The target is a type II toxin-antitoxin system VapC family toxin from Sphingomonas.

Target sequence: MIIVDTSIVGPFVLPDEAATLPPEVVNRVFDSSLIVPHHWRLEVANMLRTAVRRDRITIGQRETILRRLASLEVIVDWLGQDQVWTTVLALSDRFELTPYDAAYLELAQRHDGALATLDHRLAAAAAHLSISLVVLES

Starting minibinder sequence: SDDDDDEDVEEKIKKLKKKMKYIAENYKFQRKFFAEELEEEEEDEEDEEEKENTKELIEMLDEVYEELKKEYEKELEKLKKQ

Here is the predicted structure of the unmutated complex.
Amino acid sequence: MIIVDTSIVGPFVLPDEAATLPPEVVNRVFDSSLIVPHHWRLEVANMLRTAVRRDRITIGQRETILRRLASLEVIVDWLGQDQVWTTVLALSDRFELTPYDAAYLELAQRHDGALATLDHRLAAAAAHLSISLVVLES
Amino acid sequence: SDDDDDEDVEEKIKKLKKKMKYIAENYKFQRKFFAEELEEEEEDEEDEEEKENTKELIEMLDEVYEELKKEYEKELEKLKKQ
């Protein structure tokens, strides 16, 4: 299983970001079962709303992107809700991440999964916890 | 110092060619992602606005790729002249 954050989603679906993903990441994401925390959908919605506001895409194009994302096999984890005020918050404090970002670490640990992210701070925290990273960025 | 300069240029060419291949592979994959959506919309006889939105996304992707390809080809030619 691969845990994906929103930094991976943009280059998948926004034409002006397509060049930023390593090919190995693209292949693994499409060949794998994806799992996300429940707030991931709100983060994606906010990313797309911002893209419309900045005239990078239209509202109609956003609807196409959302339909295509919905066709992916993305599992939304509901168990992580019970960990937000305990494990997630502790990881947030330890690595100076928002609880939103720290939730990806908790999810990866609980599922013994690999994390796909372009966020350097989140990747560094994952590496410190010995969480496997999908992105081959050095 | 002369060896460093020669290796620096040749290494830059290598990195640039790898980056060009990387961008081409990403473009093919992203294009397929939306092309499959367009095929489904045509098969289901969706309205013209929905199909046009998908075609516009593909066109934007094509334009971004062509600009990057031209930019990197230009940079590659510059390096080869050094």
């Amino acid at each position: 299983m691969i845990i994906v954050d929103t930094s991976i989603v943009g280059p998948f679906v926004l034409p002006d970001e397509a060049a930023t993903l390593p090919p190995e990441v693209v292949n693994r994401v499409f060949d794998s079962s994806l799992i996300v925390p429940h707030h991931w959908r709100l983060e994606v919605a906010n990313m797309l709303r911002t893209a419309v506001r900045r005239d990078r895409i239209t509202i109609g194009q956003r609807e196409t992107i959302l339909r295509r994302l919905a066709s992916l096999e993305v599992i939304v984890d509901w168990l992580g809700q019970d960990q937000v005020w305990t494990t997630v918050l502790a990881l947030s404090d330890r690595f100076e991440l928002t609880p939103y970002d720290a939730a990806y670490l908790e999810l990866a640990q609980r599922h013994d999964g690999a994390l796909a992210t372009l966020d350097h701070r989140l990747a560094a925290a994952a590496a410190h916890l010995s969480i496997s990273l999908v992105v081959l960025e050095s | 110092s002369d060896d460093d300069d020669d290796e620096d240029v040749e290494e830059k060419i290598k990195k640039l060619k790898k980056k060009m291949k990387y961008i081409a592979e990403n473009y093919k994959f992203q294009r397929k992602f939306f092309a499959e959506e367009l095929e489904e919309e045509e098969e289901d006889e969706e309205d013209e606005e929905e199909k046009e939105n998908t075609k516009e996304l593909i066109e934007m992707l094509d334009e971004v790729y062509e600009e990057l390809k031209k930019e990197y080809e230009k940079e590659l030619e510059k390096l080869k002249k050094q």

All structures and binding effects described here were predicted, not measured.

## Step 1: position 61

The helix 2 mutation p.Leu61Thr made the design less likely to bind, by the model, and was dropped. Leucine had grazed target Pro15 and Ala18, whereas threonine reached only Pro15. Elsewhere, hydrogen bonds to the target backbone appeared, but packing on target Thr64 and Ile65 and a salt bridge to Arg67 were lost. The smaller, polar residue may have supported its neighbours less well.

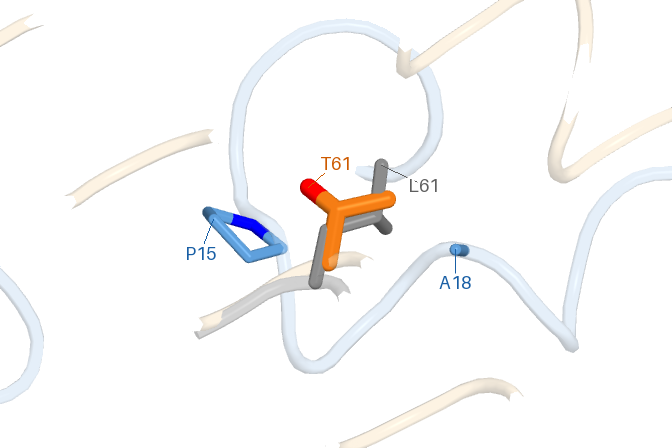
Close-up of p.Leu61Thr, with the old side chain gray, the new one orange, and target Pro15 and Ala18 blue. Throughout, dashed lines are the polar contacts of just the one model drawn; the discussion ignores those that don't recur across predictions.

## Step 2: positions 25 and 53

With p.Glu25Tyr/p.Asn53Tyr, predicted binding became far less likely, so the starting sequence remained the working design. Binder Glu25 had lacked a stable contact, while Asn53 had rested against target Gly60 and Gln61. The variant could not be placed reliably. A bulky ring at 53 may have crowded that helix of the target, but neither mutation was tested alone.

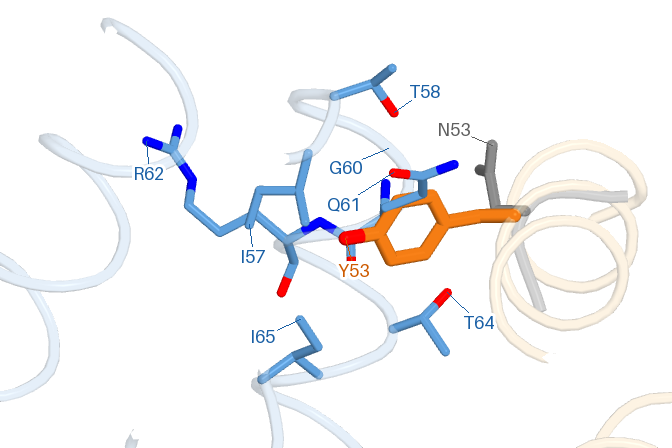
The p.Asn53Tyr mutation, overlaid on the earlier pose, near target Gly60, Gln61 and Thr64.

## Step 3: position 30

The model rated p.Gln30Lys far more likely to bind, and it became the working design. Glutamine, on helix 1, had packed against target Phe12 and hydrogen-bonded to the Pro11 backbone. Lysine kept both contacts and added bonds to the backbone of target Leu14 and Glu17. Its long chain and charged tip probably suited a cluster of carbonyl oxygens there. Binder Lys19, Tyr22 and Ile23 also settled against target Thr20.

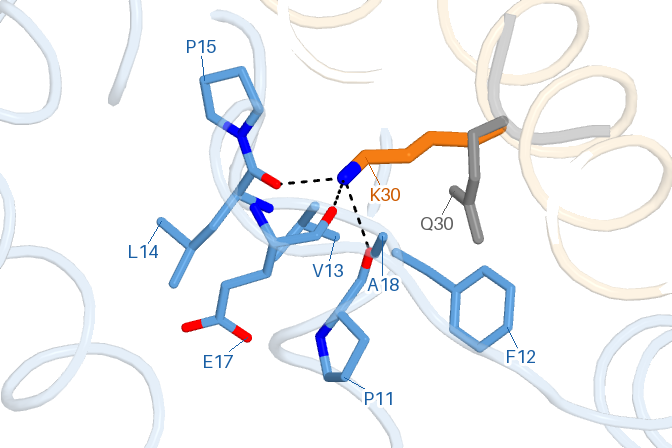
Close-up of p.Gln30Lys with target Pro11, Phe12, Leu14 and Glu17.

## Step 4: position 34

Predicted binding was about as likely after p.Phe34His, which was not kept. The helix 1 phenylalanine had lain against target Val13, Ile65 and Arg68. Histidine retained only Val13 but hydrogen-bonded to the target Phe12 backbone, perhaps offsetting the lost packing.

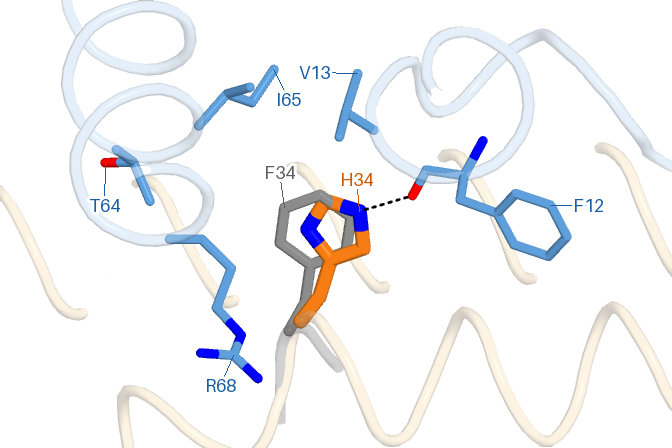
The p.Phe34His site beside target Phe12, Val13, Ile65 and Arg68.

## Step 5: position 41

The mutation p.Glu41Leu left the modelled likelihood of binding essentially unchanged and was set aside. Neither side chain held a lasting target contact from this helix 1 position in this comparison, which may be why removing the charge mattered little.

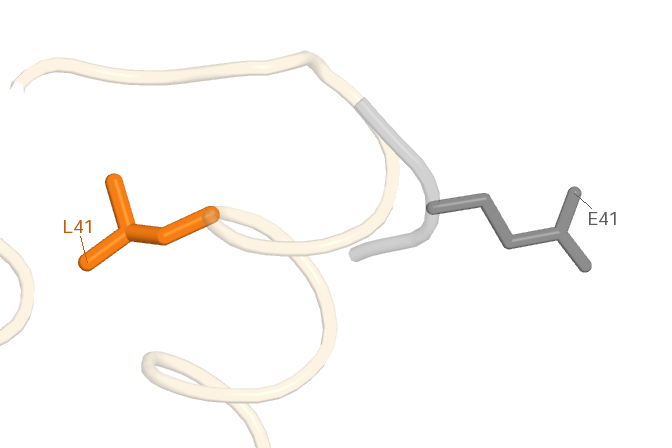
The p.Glu41Leu site, with the old binder overlaid on the new pose and no target residue close enough to draw.

## Step 6: position 23

By the model, p.Ile23Leu was more likely to bind, and it was carried forward. Both isomers packed against target Thr20, but binder Asn26, a turn along helix 1, now also touched Thr20 and hydrogen-bonded to its backbone. Moving the side-chain branch outward may have let the helix sit more snugly against this target loop.

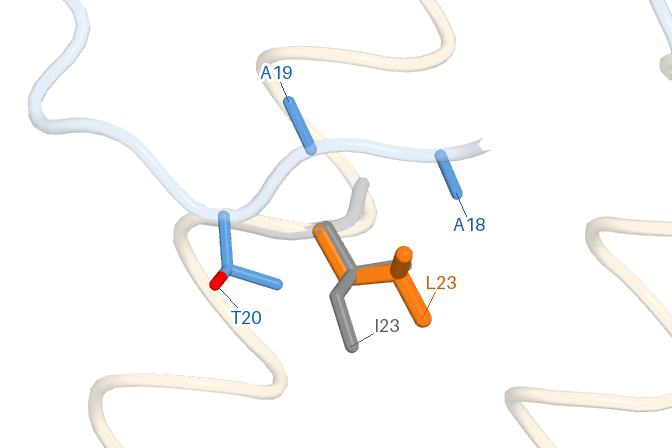
Close-up of p.Ile23Leu with target Ala18, Ala19 and Thr20.

## Step 7: positions 30 and 54

The pair p.Lys30Val/p.Thr54Tyr was far less likely to bind in the model and was discarded. No dependable pose emerged. Valine cannot make lysine's hydrogen bonds to target Pro11, Leu14 and Glu17, a plausible cause. However, enlarging binder Thr54, which had only skimmed target Thr64 and Arg67, could also have contributed.

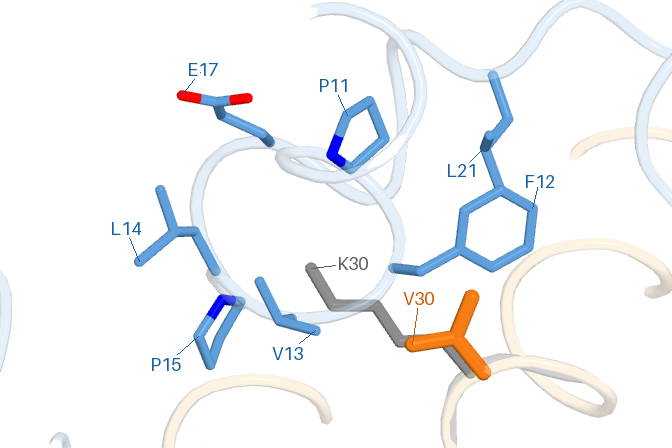
The p.Lys30Val site among target Pro11, Phe12, Leu14 and Glu17.

## Step 8: position 50

After p.Glu50Ala, the computed chance of binding hardly moved, and the working design kept glutamate. Alanine gave up a salt bridge from helix 2 to target Arg67. Binder Glu41 gained one to the same arginine, suggesting that the acidic residues could cover for each other.

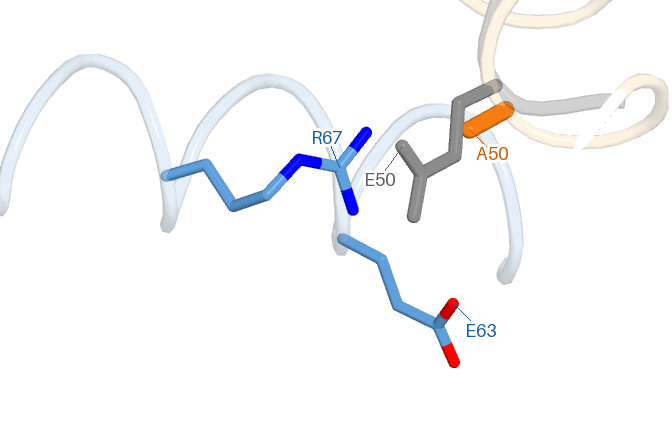
Close-up of p.Glu50Ala with target Glu63 and Arg67.

## Step 9: position 64

The model found p.Val64Ser about equally likely to bind, so it was not adopted. Valine on helix 2 had leaned on target Asp16, while serine instead hydrogen-bonded to the target Pro15 backbone. Exchanging packing for a polar contact appeared to be an even trade.

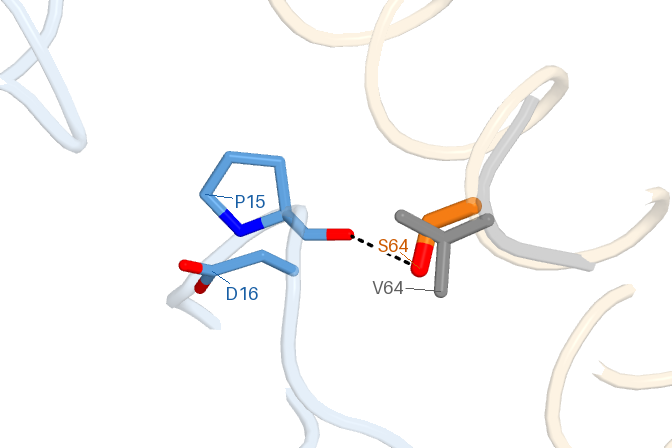
The p.Val64Ser site next to target Pro15 and Asp16.

## Step 10: positions 57 and 68

Combining p.Leu57Val/p.Leu68Asn on helix 2 made predicted binding neither more nor less likely, and neither mutation was retained. Binder Leu57 had touched target Pro15, Gln61, Thr64 and Ile65, and the shorter valine lost only Ile65. Binder residue 68 just brushed target Ala18 in both forms. Enough packing seemingly survived.

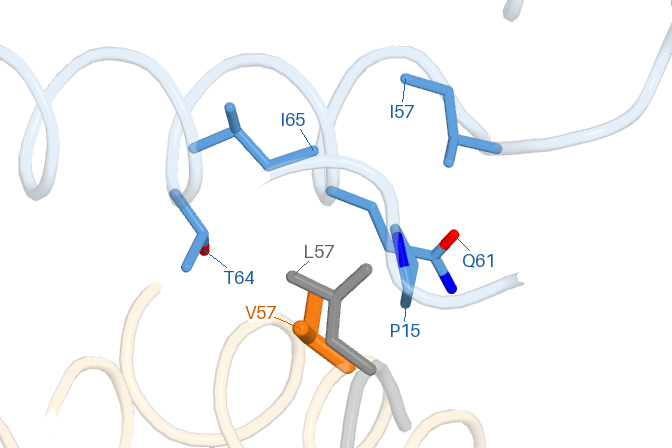
Close-up of p.Leu57Val with target Pro15, Gln61, Thr64 and Ile65.

## Step 11: position 56

With p.Glu56Gln, the modelled odds of binding stayed level, and the working design stood. Both side chains hydrogen-bonded from helix 2 to target Gln61, so this contact apparently did not need a negative charge.

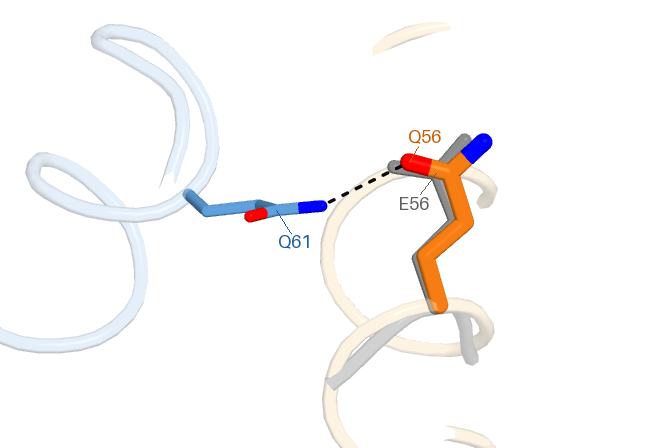
The p.Glu56Gln site beside target Gln61.

## Step 12: position 22

The p.Tyr22Trp variant was about as likely to bind as the working design, by the model, and was left behind. Either ring on helix 1 covered the target loop from Thr20 to Pro23. The larger indole reached no additional residues, suggesting that tyrosine already covered the useful surface.

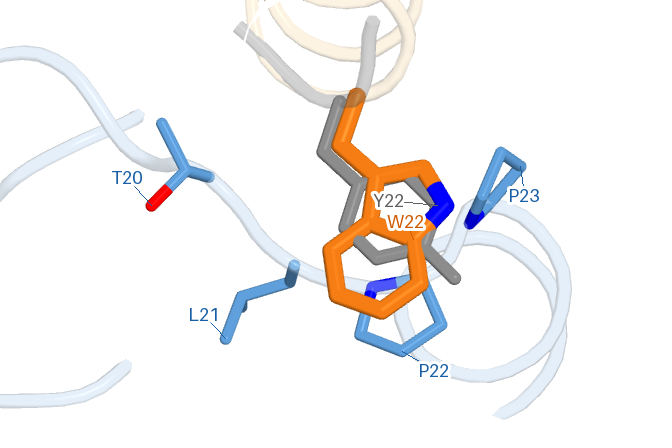
Close-up of p.Tyr22Trp with target Thr20, Leu21, Pro22 and Pro23.

## Step 13: positions 23 and 26

Binding was predicted to be less likely with p.Leu23Tyr/p.Asn26Phe, and the pair was rejected. Both rings spread over more of the target, tyrosine adding Ala18 and Ala19, and phenylalanine adding Pro11, Ala18 and Val26. Yet binder Asn26's hydrogen bonds to the backbone of target Thr20 and Leu21 disappeared. Extra packing may not have repaid that loss, although the two mutations were not separated.

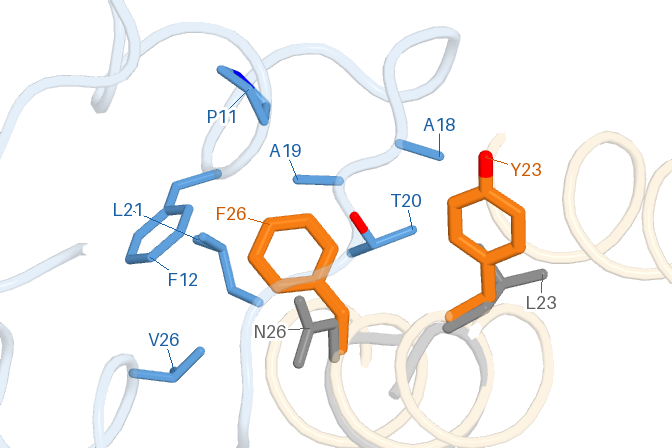
The p.Leu23Tyr/p.Asn26Phe sites with target Phe12, Ala18, Ala19, Thr20 and Leu21.

## Step 14: positions 36 and 46

The model saw little difference in binding likelihood for p.Glu36Lys/p.Glu46Gly, which was not carried forward. Reversing the charge at 36 replaced a salt bridge to target Arg68 with a glancing contact, so that bridge seemed dispensable. Residue 46, in the binder's loop, had no persistent target partner before or after.

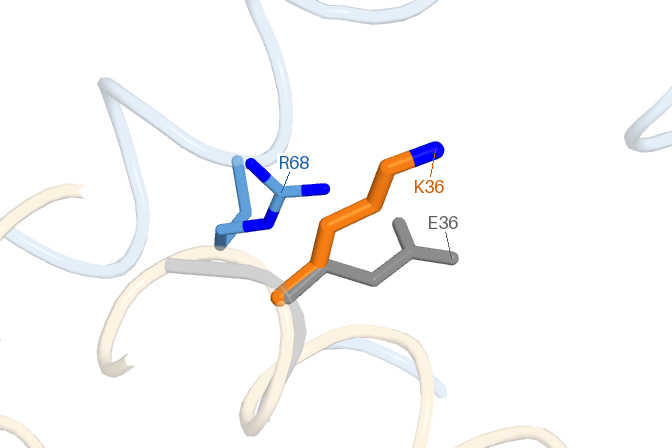
Close-up of p.Glu36Lys with target Arg68.

## Step 15: positions 34 and 64

Together, p.Phe34Met/p.Val64Thr made binding more likely by the model, and both entered the working design. Methionine kept phenylalanine's contact with target Arg68 but not those with Val13 and Ile65. Threonine, which carries both a methyl and a hydroxyl, preserved valine's packing on target Asp16 and added the Pro15 backbone bond seen with serine. Binder Glu40 and Glu41 also gained salt bridges to target Arg68 and Arg67, respectively. Threonine's dual role could explain the gain, but neither mutation was isolated.

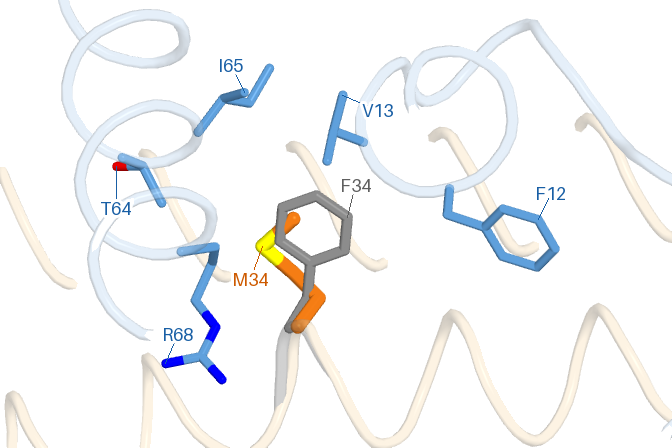
The p.Phe34Met site with target Val13, Ile65 and Arg68.

## Step 16: position 33

On its own, p.Phe33Met left the design far less likely to bind in the model, so phenylalanine stayed. This helix 1 residue had packed against target Arg68 and Leu72, with a backbone hydrogen bond to Arg68. Methionine lost these and touched target Phe30 instead, while binder Asn26 and Phe29 came away from target Phe12. The rigid ring probably helped seat the whole helix.

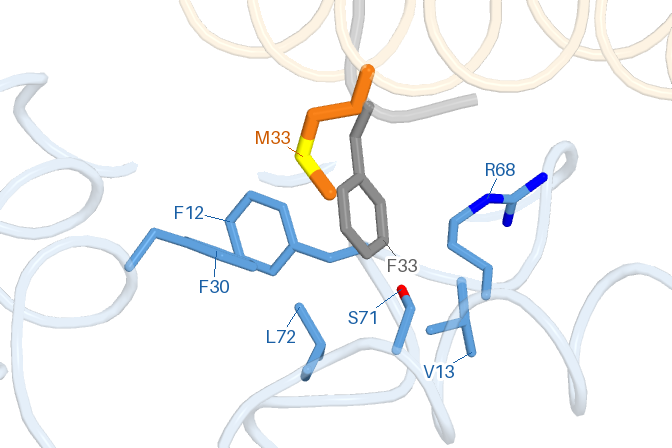
Close-up of p.Phe33Met with target Phe12, Phe30, Arg68 and Leu72.

## Step 17: position 30

Modelled binding became far less likely with p.Lys30Tyr, and lysine was retained. The variant had no trustworthy placement, so its contacts could not be read. A bulky, neutral ring presumably could not replace the ammonium group bonded to the backbone of target Pro11, Leu14 and Glu17.

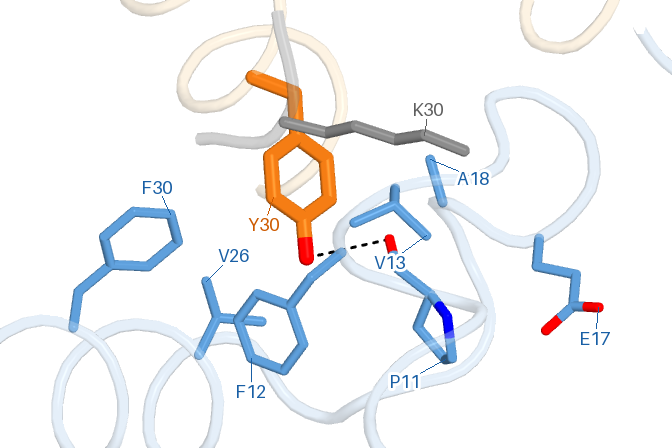
The p.Lys30Tyr site among target Pro11, Phe12, Val13 and Glu17.

## The resulting design and what the predictions favored

The best design carried p.Ile23Leu/p.Gln30Lys/p.Phe34Met/p.Val64Thr. By the model, it was far more likely to bind than the start, and its interface was confidently predicted.

Final sequence: SDDDDDEDVEEKIKKLKKKMKYLAENYKFKRKFMAEELEEEEEDEEDEEEKENTKELIEMLDETYEELKKEYEKELEKLKKQ

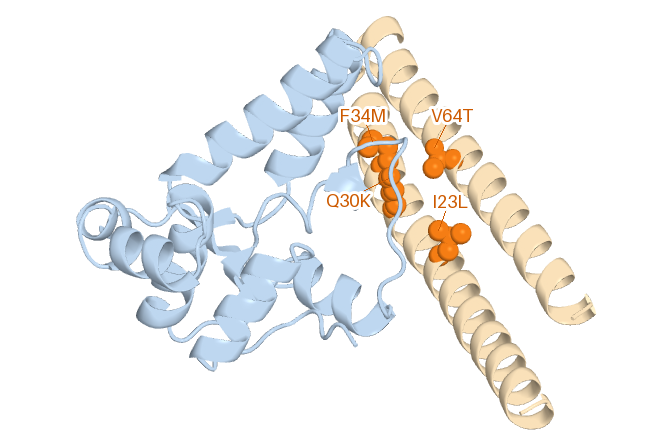
The whole final complex, with the target pale blue, the binder pale orange and the changed side chains as orange spheres.

The predictions favored a binder that hydrogen-bonded to the target backbone from Pro11 to Leu21. Lysine at binder position 30 was the clearest case, with asparagine at 26 and threonine at 64 supported only by paired mutations. Around these, the model preferred leucine at 23 against target Thr20 and phenylalanine at 33 against target Arg68 and Leu72. Binder Phe29, never varied, covered target Phe12, Val26 and Phe30.

Other binder positions were more forgiving: 22 accepted tyrosine or tryptophan, 56 glutamate or glutamine, 57 leucine or valine, and 34 several fairly large side chains. Acidic residues faced target Arg67 and Arg68, though none of those tested seemed essential. The predictions argued against replacing binder Lys30 or Phe33 and against shrinking Leu61 to threonine. Less certainly, they also argued against putting aromatic rings in place of the small polar residues at 26, 53 and 54.